Scientist: An arginine ringed by binder side chains stands out at this site on a PD-(D/E)XK endonuclease-like domain-containing protein from Cyanophyceae.

The target is: MRLSDRGHYGLAHTQKTTFKKNVRWYTVKTAPDTEPVKLPSVTSILDVTMPQNRRDTLVRAELAAPVDYQLRREAAIARGTAVDTWFKRCVVDGRAYGAPHPVERQCRRLLPLVRSIIRTGGPVWVDQVVHHADLGYAGTLDVVATLPIVGLACIELKTSAYTIWPEAVAEAQLQAIAYYLAWNRMHPDETLKAIATFHATPYMLHQQVIHDPTALGRANQLWLLRQRQFASRFNQMEM

The starting 74-residue minibinder is: MLEVSVPFGEDDTEDSVDELVGLAMDILADEIYRRGLSDAQADRIEAQVRRRVRENLGSGRTVTITVSVDDDDD

Structure prediction before any mutation:
């Protein structure tokens, strides 16, 4: 579905977010006649519960080039935003637009996916706020679209400067399964059949589609573990 | 020539190589892209970085790795 067709399909709530203890919170109504609740974001849950070895790697990266570290982070965020915006516009409009500078190569690597979604057709949603009140989280889902063979899928897009880190791939899958669970709870008449993660650099593309119920179950259990870790760690964090 | 400083830990082993190469290549990425280097040139730079990383495993200090770009071959 293009944004003009049903950009807020099934959503009757606010997208306002706030920060407390460096955790992003969504204020959402879980039903039309309920008081809004505050739910932590998926990405904040993942950041707080990041495994120590990945945290150590990030510290090592900062130490390797401390003068330029912030500039590299800002450039990475800008590149990710540019790819994300380009991708979403293409699938919403059903048209393969030219890639913006400086992400021409990343967009080129994603272009077969864009064309596949357009050719397959079906509804498309982008930037959808999802929540799971029972499990206690919310987030903004990048893309829902129909993929060939597997059907309606949650699609999570990632970029990096060069290296596709296994830990980043794993976190993208956790993001995708969290959104998958929230969406399917919110939209029982329009359920997702798969999660998909695509990680592009100028030099390579890593992609994974998970539609096997056993594999989805494993992803679900790993996500639940991170949520339990978050609850414990958040109560111990200082303001 | 390209340069990157890599902080080696005393406990780094062969299991650390992919992490250290990844860190180095992420730092070099903007310059590789700015110079318009090809996929093949980037692969050769990565291979050199991997060799240098293996040579310095366990040194316990930050080492500046220098690698050549083959487009300077006559």
């Amino acid at each position: 579905m293009r944004l003009s067709d049903r950009g807020h399909y099934g959503l009757a709530h606010t997208q306002k977010t706030t920060f407390k203890k460096n955790v992003r919170w969504y204020t959402v109504k879980t039903a039309p006649d309920t008081e809004p609740v505050k739910l932590p974001s998926v990405t904040s849950i993942l950041d707080v519960t990041m495994p120590q070895n990945r945290r150590d790697t990030l510290v090592r990266a900062e130490l390797a080039a401390p003068v330029d570290y912030q500039l590299r982070r800002e450039a990475a965020i800008a590149r990710g935003t540019a790819v994300d915006t380009w991708f979403k516009r293409c699938v919403v409009d059903g048209r393969a637009y030219g890639a913006p500078h400086p992400v021409e190569r990343q967009c080129r690597r994603l272009l077969p996916l864009v064309r596949s979604i357009i050719r397959t057709g079906g509804p498309v949603w982008v930037d959808q706020v999802v929540h799971h009140a029972d499990l206690g989280y919310a987030g903004t889902l990048d893309v829902v679209a129909t993929l060939p063979i597997v059907g309606l899928a949650c699609i999570e897009l990632k970029t990096s400067a060069y290296t596709i880190w296994p830990e980043a791939v794993a976190e993208a899958q956790l993001q995708a399964i969290a959104y998958y669970l929230a969406w399917n709870r919110m939209h029982p008449d329009e359920t997702l059949k798969a999660i998909a993660t695509f990680h592009a650099t100028p030099y390579m593309l890593h992609q994974q589609v998970i539609h096997d119920p056993t594999a989805l179950g494993r992803a679900n259990q790993l996500w639940l573990l991170r949520q339990r870790q978050f609850a414990s760690r958040f109560n111990q964090m200082e303001m | 020539m390209l340069e990157v400083s890599v902080p080696f830990g005393e406990d780094d082993t062969e299991d650390s190589v992919d992490e250290l190469v990844g860190l180095a290549m992420d730092i070099l990425a903007d310059e590789i892209y700015r110079r318009g280097l090809s996929d093949a040139q980037a692969d050769r730079i990565e291979a050199q970085v991997r060799r240098r990383v293996r040579e310095n495993l366990g040194s316990g200090r930050t080492v500046t790795i220098t690698v050549s770009v083959d487009d300077d071959d006559d």

How do they meet?

Colleague: The binder's first helix runs from that arginine, R60, past the target loop carrying Y162, T163 and W165. Its second helix reaches target R105, R109 and Y203. Here, residues numbered below 50 are the binder's, and the rest are the target's. All structures and effects are computed, with no confirmation by experiment.

Scientist: What does G9F+I27L do?

Colleague: Computed binding goes up, making this design the current lead. F9 rests against target R60 and L63, where glycine offered almost nothing, and L27 settles against R72, which isoleucine only grazed. Either contact could help, although L23 loses T57 and W165.

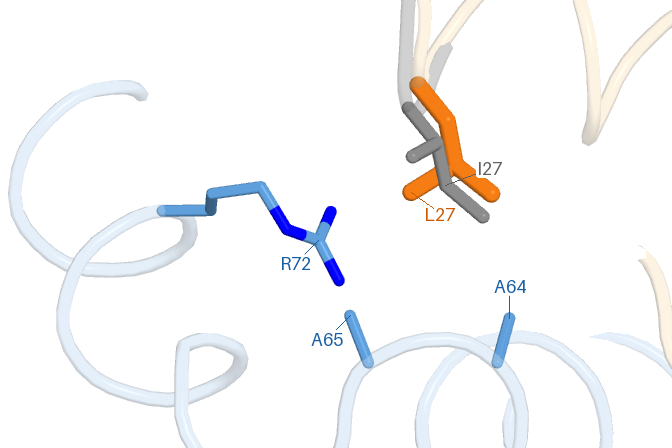
I27L near target A64, A65 and R72, with the old side chain gray, the new one orange and target residues blue. These views use one predicted model apiece and draw its polar contacts as dashes; the text follows the consensus of the predictions, so the two can differ.

Scientist: And F8L+L23F on that lead?

Colleague: It is predicted to diminish binding greatly. Position 8 only skims R60 either way. F23 keeps R60 and A61 and adds A64, so the contacts don't explain the loss, though the ring may be too bulky here.

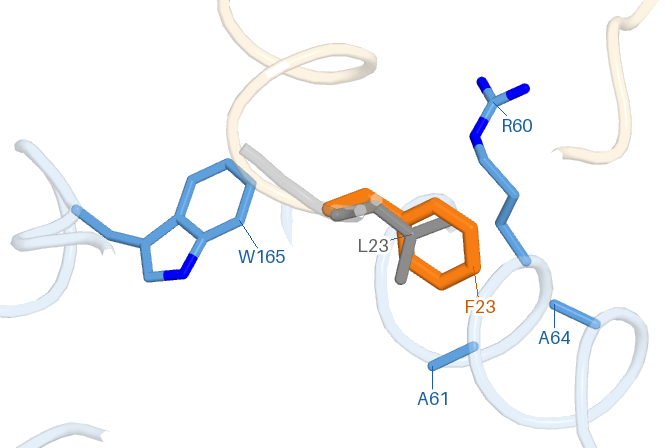
L23F beside target R60, A61, A64 and W165.

Scientist: What about D26S+D30G?

Colleague: Computed binding goes down sharply. D26 hydrogen-bonds to the backbone of Y162 and T163 and to the T163 and W165 side chains, while serine reaches only T163. Glycine also removes D30's salt bridge to R79. Both losses plausibly matter.

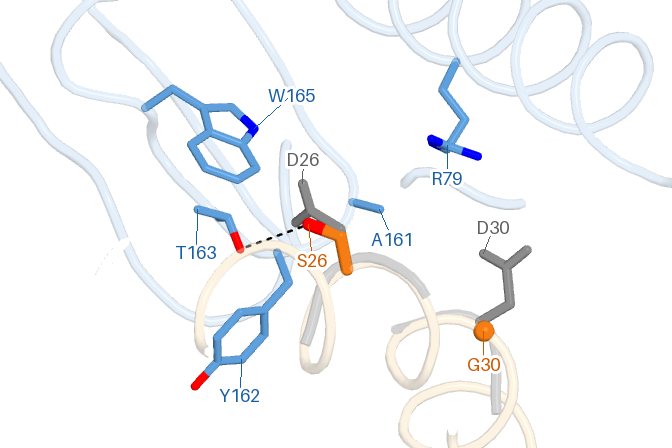
D26S+D30G with target R79, Y162, T163 and W165.

Scientist: How does L23I+D43K fare?

Colleague: It is predicted to boost binding and becomes the current lead. I23 keeps R60 and A61 and adds W165, while position 43 stays at the fringe of Y162. Elsewhere, D30 gains a salt bridge to R72. Isoleucine's branching may fit better, but the mutations aren't separated.

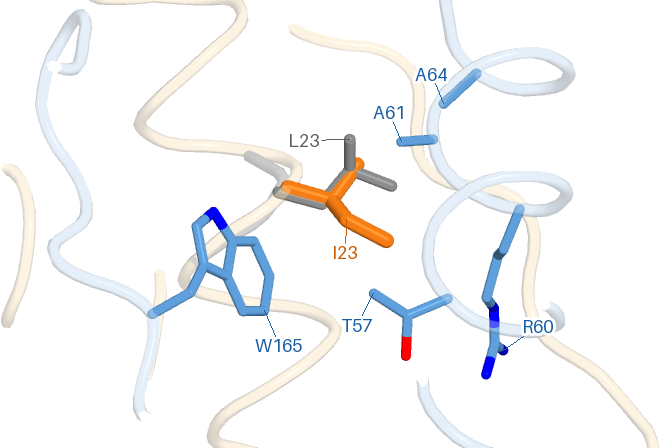
L23I among target R60, A61 and W165.

Scientist: What happens with L20Q+I23L?

Colleague: Computed binding falls a long way. Polar Q20 gives up leucine's contact with R60, and L23 holds A61 and W165 but not R60. P7's backbone hydrogen bond to R60 also disappears, suggesting that nonpolar neighbours help position this arginine.

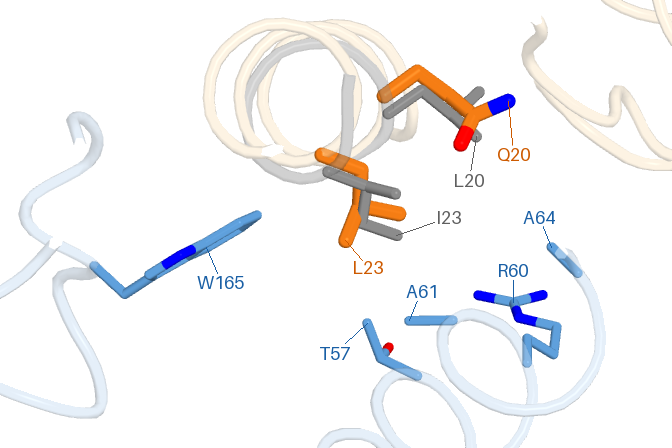
L20Q+I23L near target R60, A61 and W165.

Scientist: And E19N+D26Y?

Colleague: Predicted binding drops steeply. N19 keeps the hydrogen bond to T57 but, being neutral, loses the salt bridge to R60. Y26 merely brushes R72 and T163, giving up aspartate's hydrogen bonds to the loop.

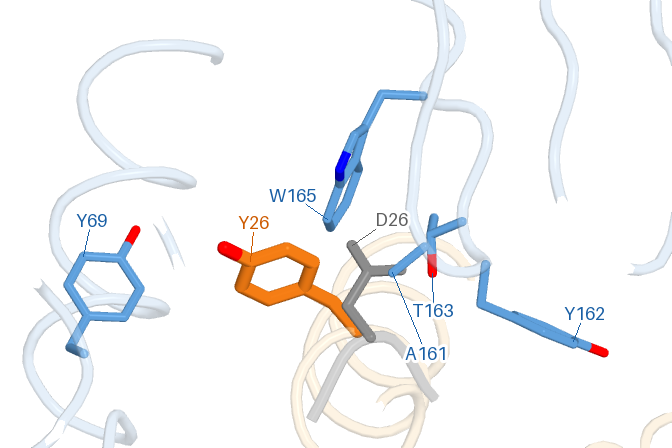
D26Y beside target Y162, T163 and W165.

Scientist: What of E19R+E46I?

Colleague: This design is predicted to diminish binding heavily. R19 still bonds to T57 and adds W165, but replaces R60's acidic partner with a like charge. I46 lies against Y162 without glutamate's hydrogen bond. The added packing apparently cannot compensate.

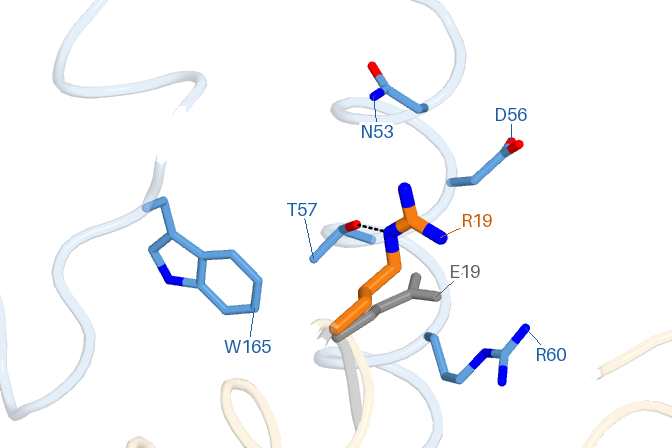
E19R with target T57, R60 and W165.

Scientist: How about I23F+M25N?

Colleague: Computed binding goes far down. In the lead, I23 meets R60, A61 and W165, and M25 covers Y162. The mutant cannot be placed reliably on the target, so its contacts offer no explanation.

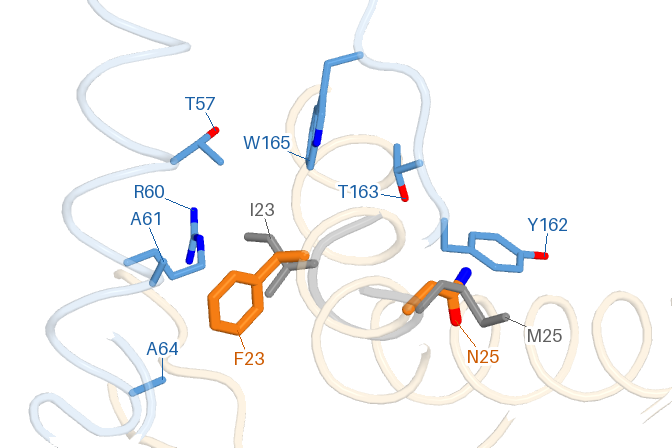
I23F+M25N with target R60, A61, Y162 and W165.

Scientist: What does A29G+E46R give?

Colleague: Computed binding goes down. Glycine removes the methyl group resting on A161, and R46 loses glutamate's hydrogen bond and close contact with Y162. Both mutations probably loosen the hold on that loop.

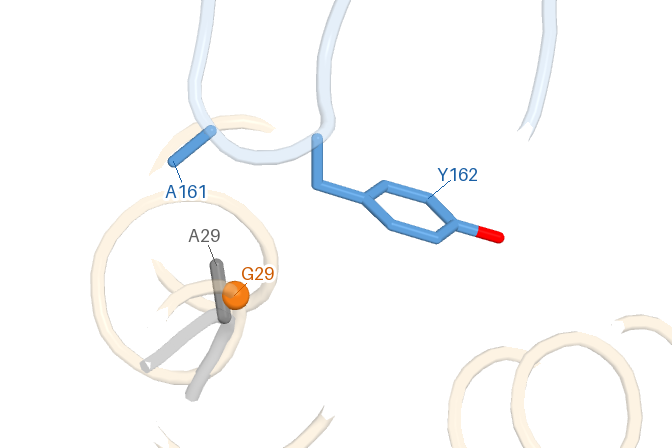
A29G next to target A161 and Y162.

Scientist: And F9L+I32M?

Colleague: Computed binding goes up, and both mutations enter the current lead. L9 keeps the R60 contact. M32 touches Y162 as well as Y203, perhaps because flexible methionine can span both rings. L37 also gains a backbone hydrogen bond to R105, while D30 loses R72, so the cause is uncertain.

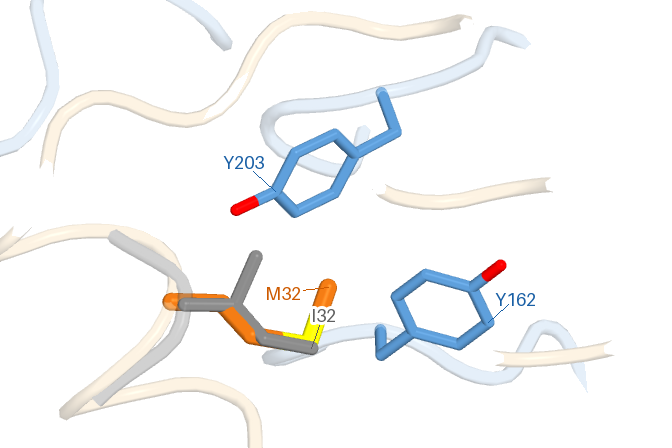
I32M with target Y162 and Y203.

Scientist: Where does L9Y+D26Y land?

Colleague: It is predicted to diminish binding. Y9 contacts R60 as leucine does. Y26 leans on A61 and bonds to T163 through its backbone, but aspartate's side-chain network is gone, which seems the likelier cause.

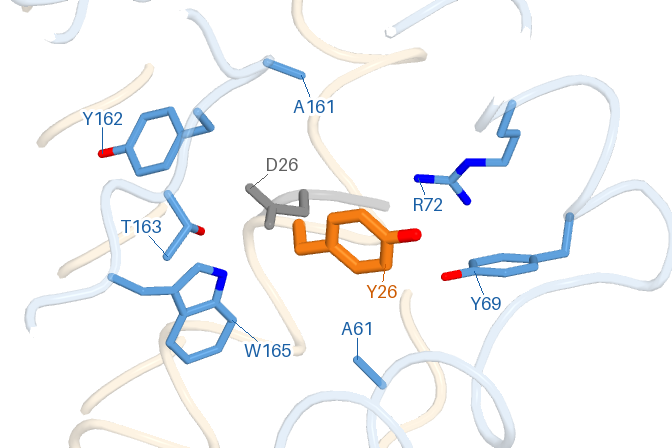
D26Y near target A61, Y162, T163 and W165.

Scientist: What about I23W+D26L?

Colleague: There is a large drop in computed binding. W23 keeps A61 and W165 but trades R60 for T57, and L9 and L20 lose R60 too. L26 roughly resembles aspartate in shape, yet its side chain cannot hydrogen-bond to the loop.

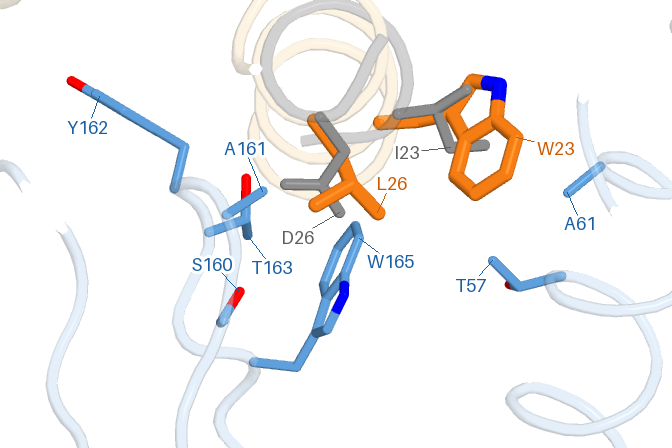
I23W+D26L among target T57, A61, T163 and W165.

Scientist: And L27P+A29G?

Colleague: Predicted binding goes down. P27 retains R72 but loses the lead's contact with A65, and G29 hardly reaches A161. Proline and glycine also tend to destabilize helices, which may explain why D26 loses its bond to W165.

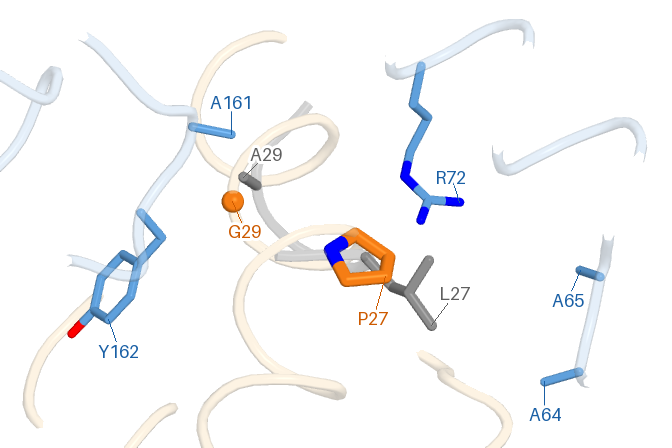
L27P+A29G beside target A65, R72 and A161.

Scientist: How does D18I+D39Q compare?

Colleague: It is predicted to diminish binding substantially. Position 18 stays peripheral to W165. Neutral Q39 loses the salt bridges to R105 and R109 and most contact with Y203, suggesting that this basic patch needs an acid.

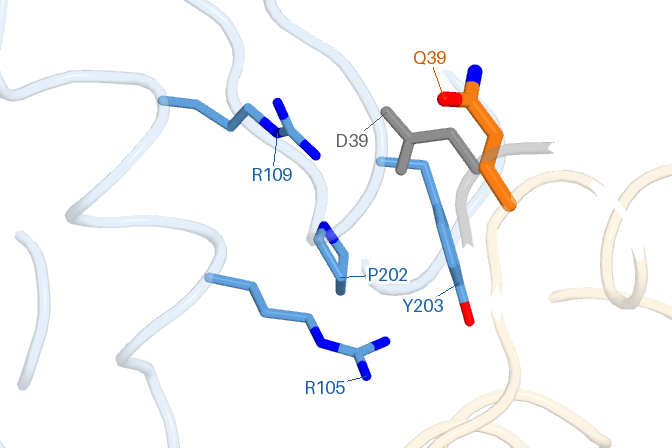
D39Q with target R105, R109 and Y203.

Scientist: What comes of G22K+A29S?

Colleague: Computed binding goes down steeply. K22 keeps the backbone bond to T163 and adds packing against T163 and W165, while S29 still meets A161. The contacts don't account for this, though crowding or burial of polar groups might.

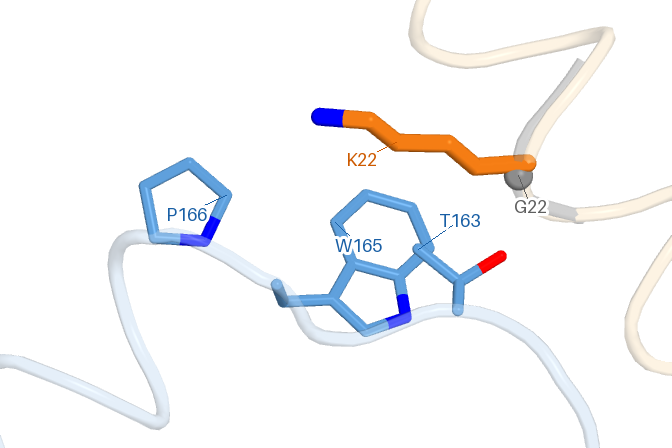
G22K near target T163, W165 and P166.

Scientist: And P7A+L37E?

Colleague: Computed binding is essentially unchanged, so the lead stays. A7 loses proline's contact with A64, but the hydrogen bonds from position 7 to R60 and from 37 to R105 persist. Both use the binder's backbone, which probably explains the tolerance.

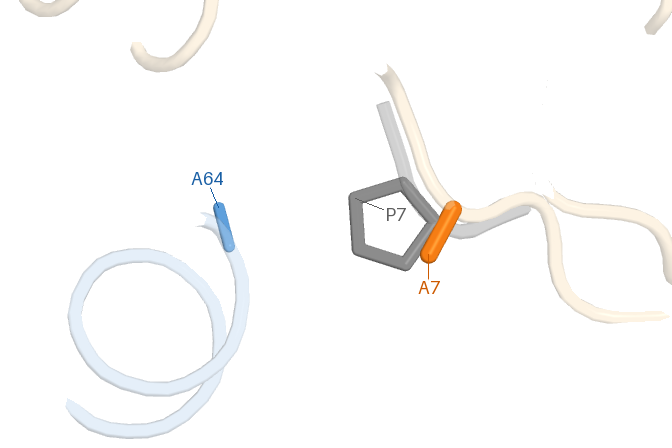
P7A beside target A64.

Scientist: What does E19D+G22A do?

Colleague: It is predicted to diminish binding. D19 keeps T57 and adds W165 but loses the R60 salt bridge, presumably being too short. A22 adds contact with T163 and W165, yet D26 loses its bond to the Y162 backbone, hinting at crowding.

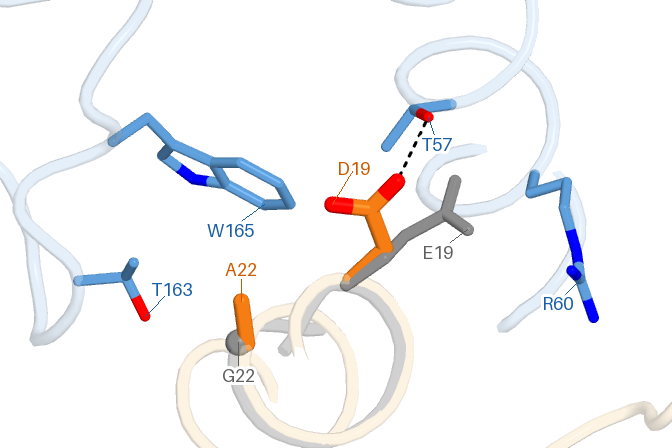
E19D+G22A with target T57, R60, T163 and W165.

Scientist: Which design comes out best?

Colleague: The one carrying G9L+L23I+I27L+I32M+D43K. Its computed binding is far above the start's, and its interface is predicted with confidence.

Its sequence is: MLEVSVPFLEDDTEDSVDELVGIAMDLLADEMYRRGLSDAQAKRIEAQVRRRVRENLGSGRTVTITVSVDDDDD

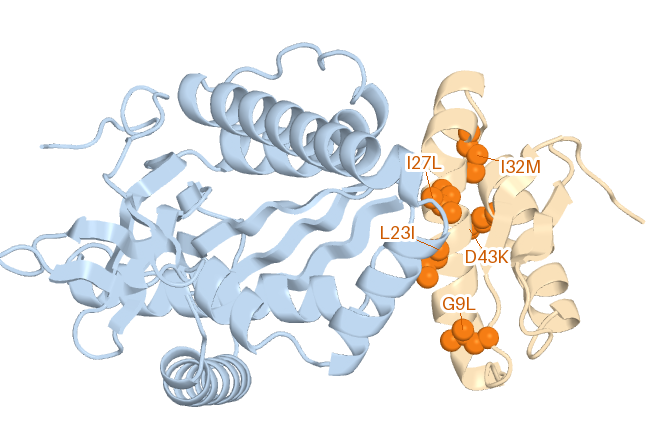
The final complex, with the target pale blue, the binder pale orange and side chains that differ from the start as orange spheres.

Scientist: So what does this target want from a binder?

Colleague: The mutations come in pairs, so individual roles are inferred. The predictions favor well-placed acids on the binder: D26 for the loop from Y162 to W165, the longer E19 for R60, D30 for R79, D39 for R105 and R109, and E46 for Y162.

They also favor medium-sized nonpolar side chains: L9, L20 and I23 around R60, L27 against A65 and R72, and M25 and M32 on the target's tyrosines. Small G22 and A29 suit the close approach to the loop. Y33 contacts P102, E104 and R105, though no design varies it.

The predictions disfavor aromatic rings at 23, replacing the aspartate at 26, enlarging 22, removing the acids that face arginines, and adding proline or glycine to the first helix. Positions 7 and 37, which bond through their backbones, appear more forgiving.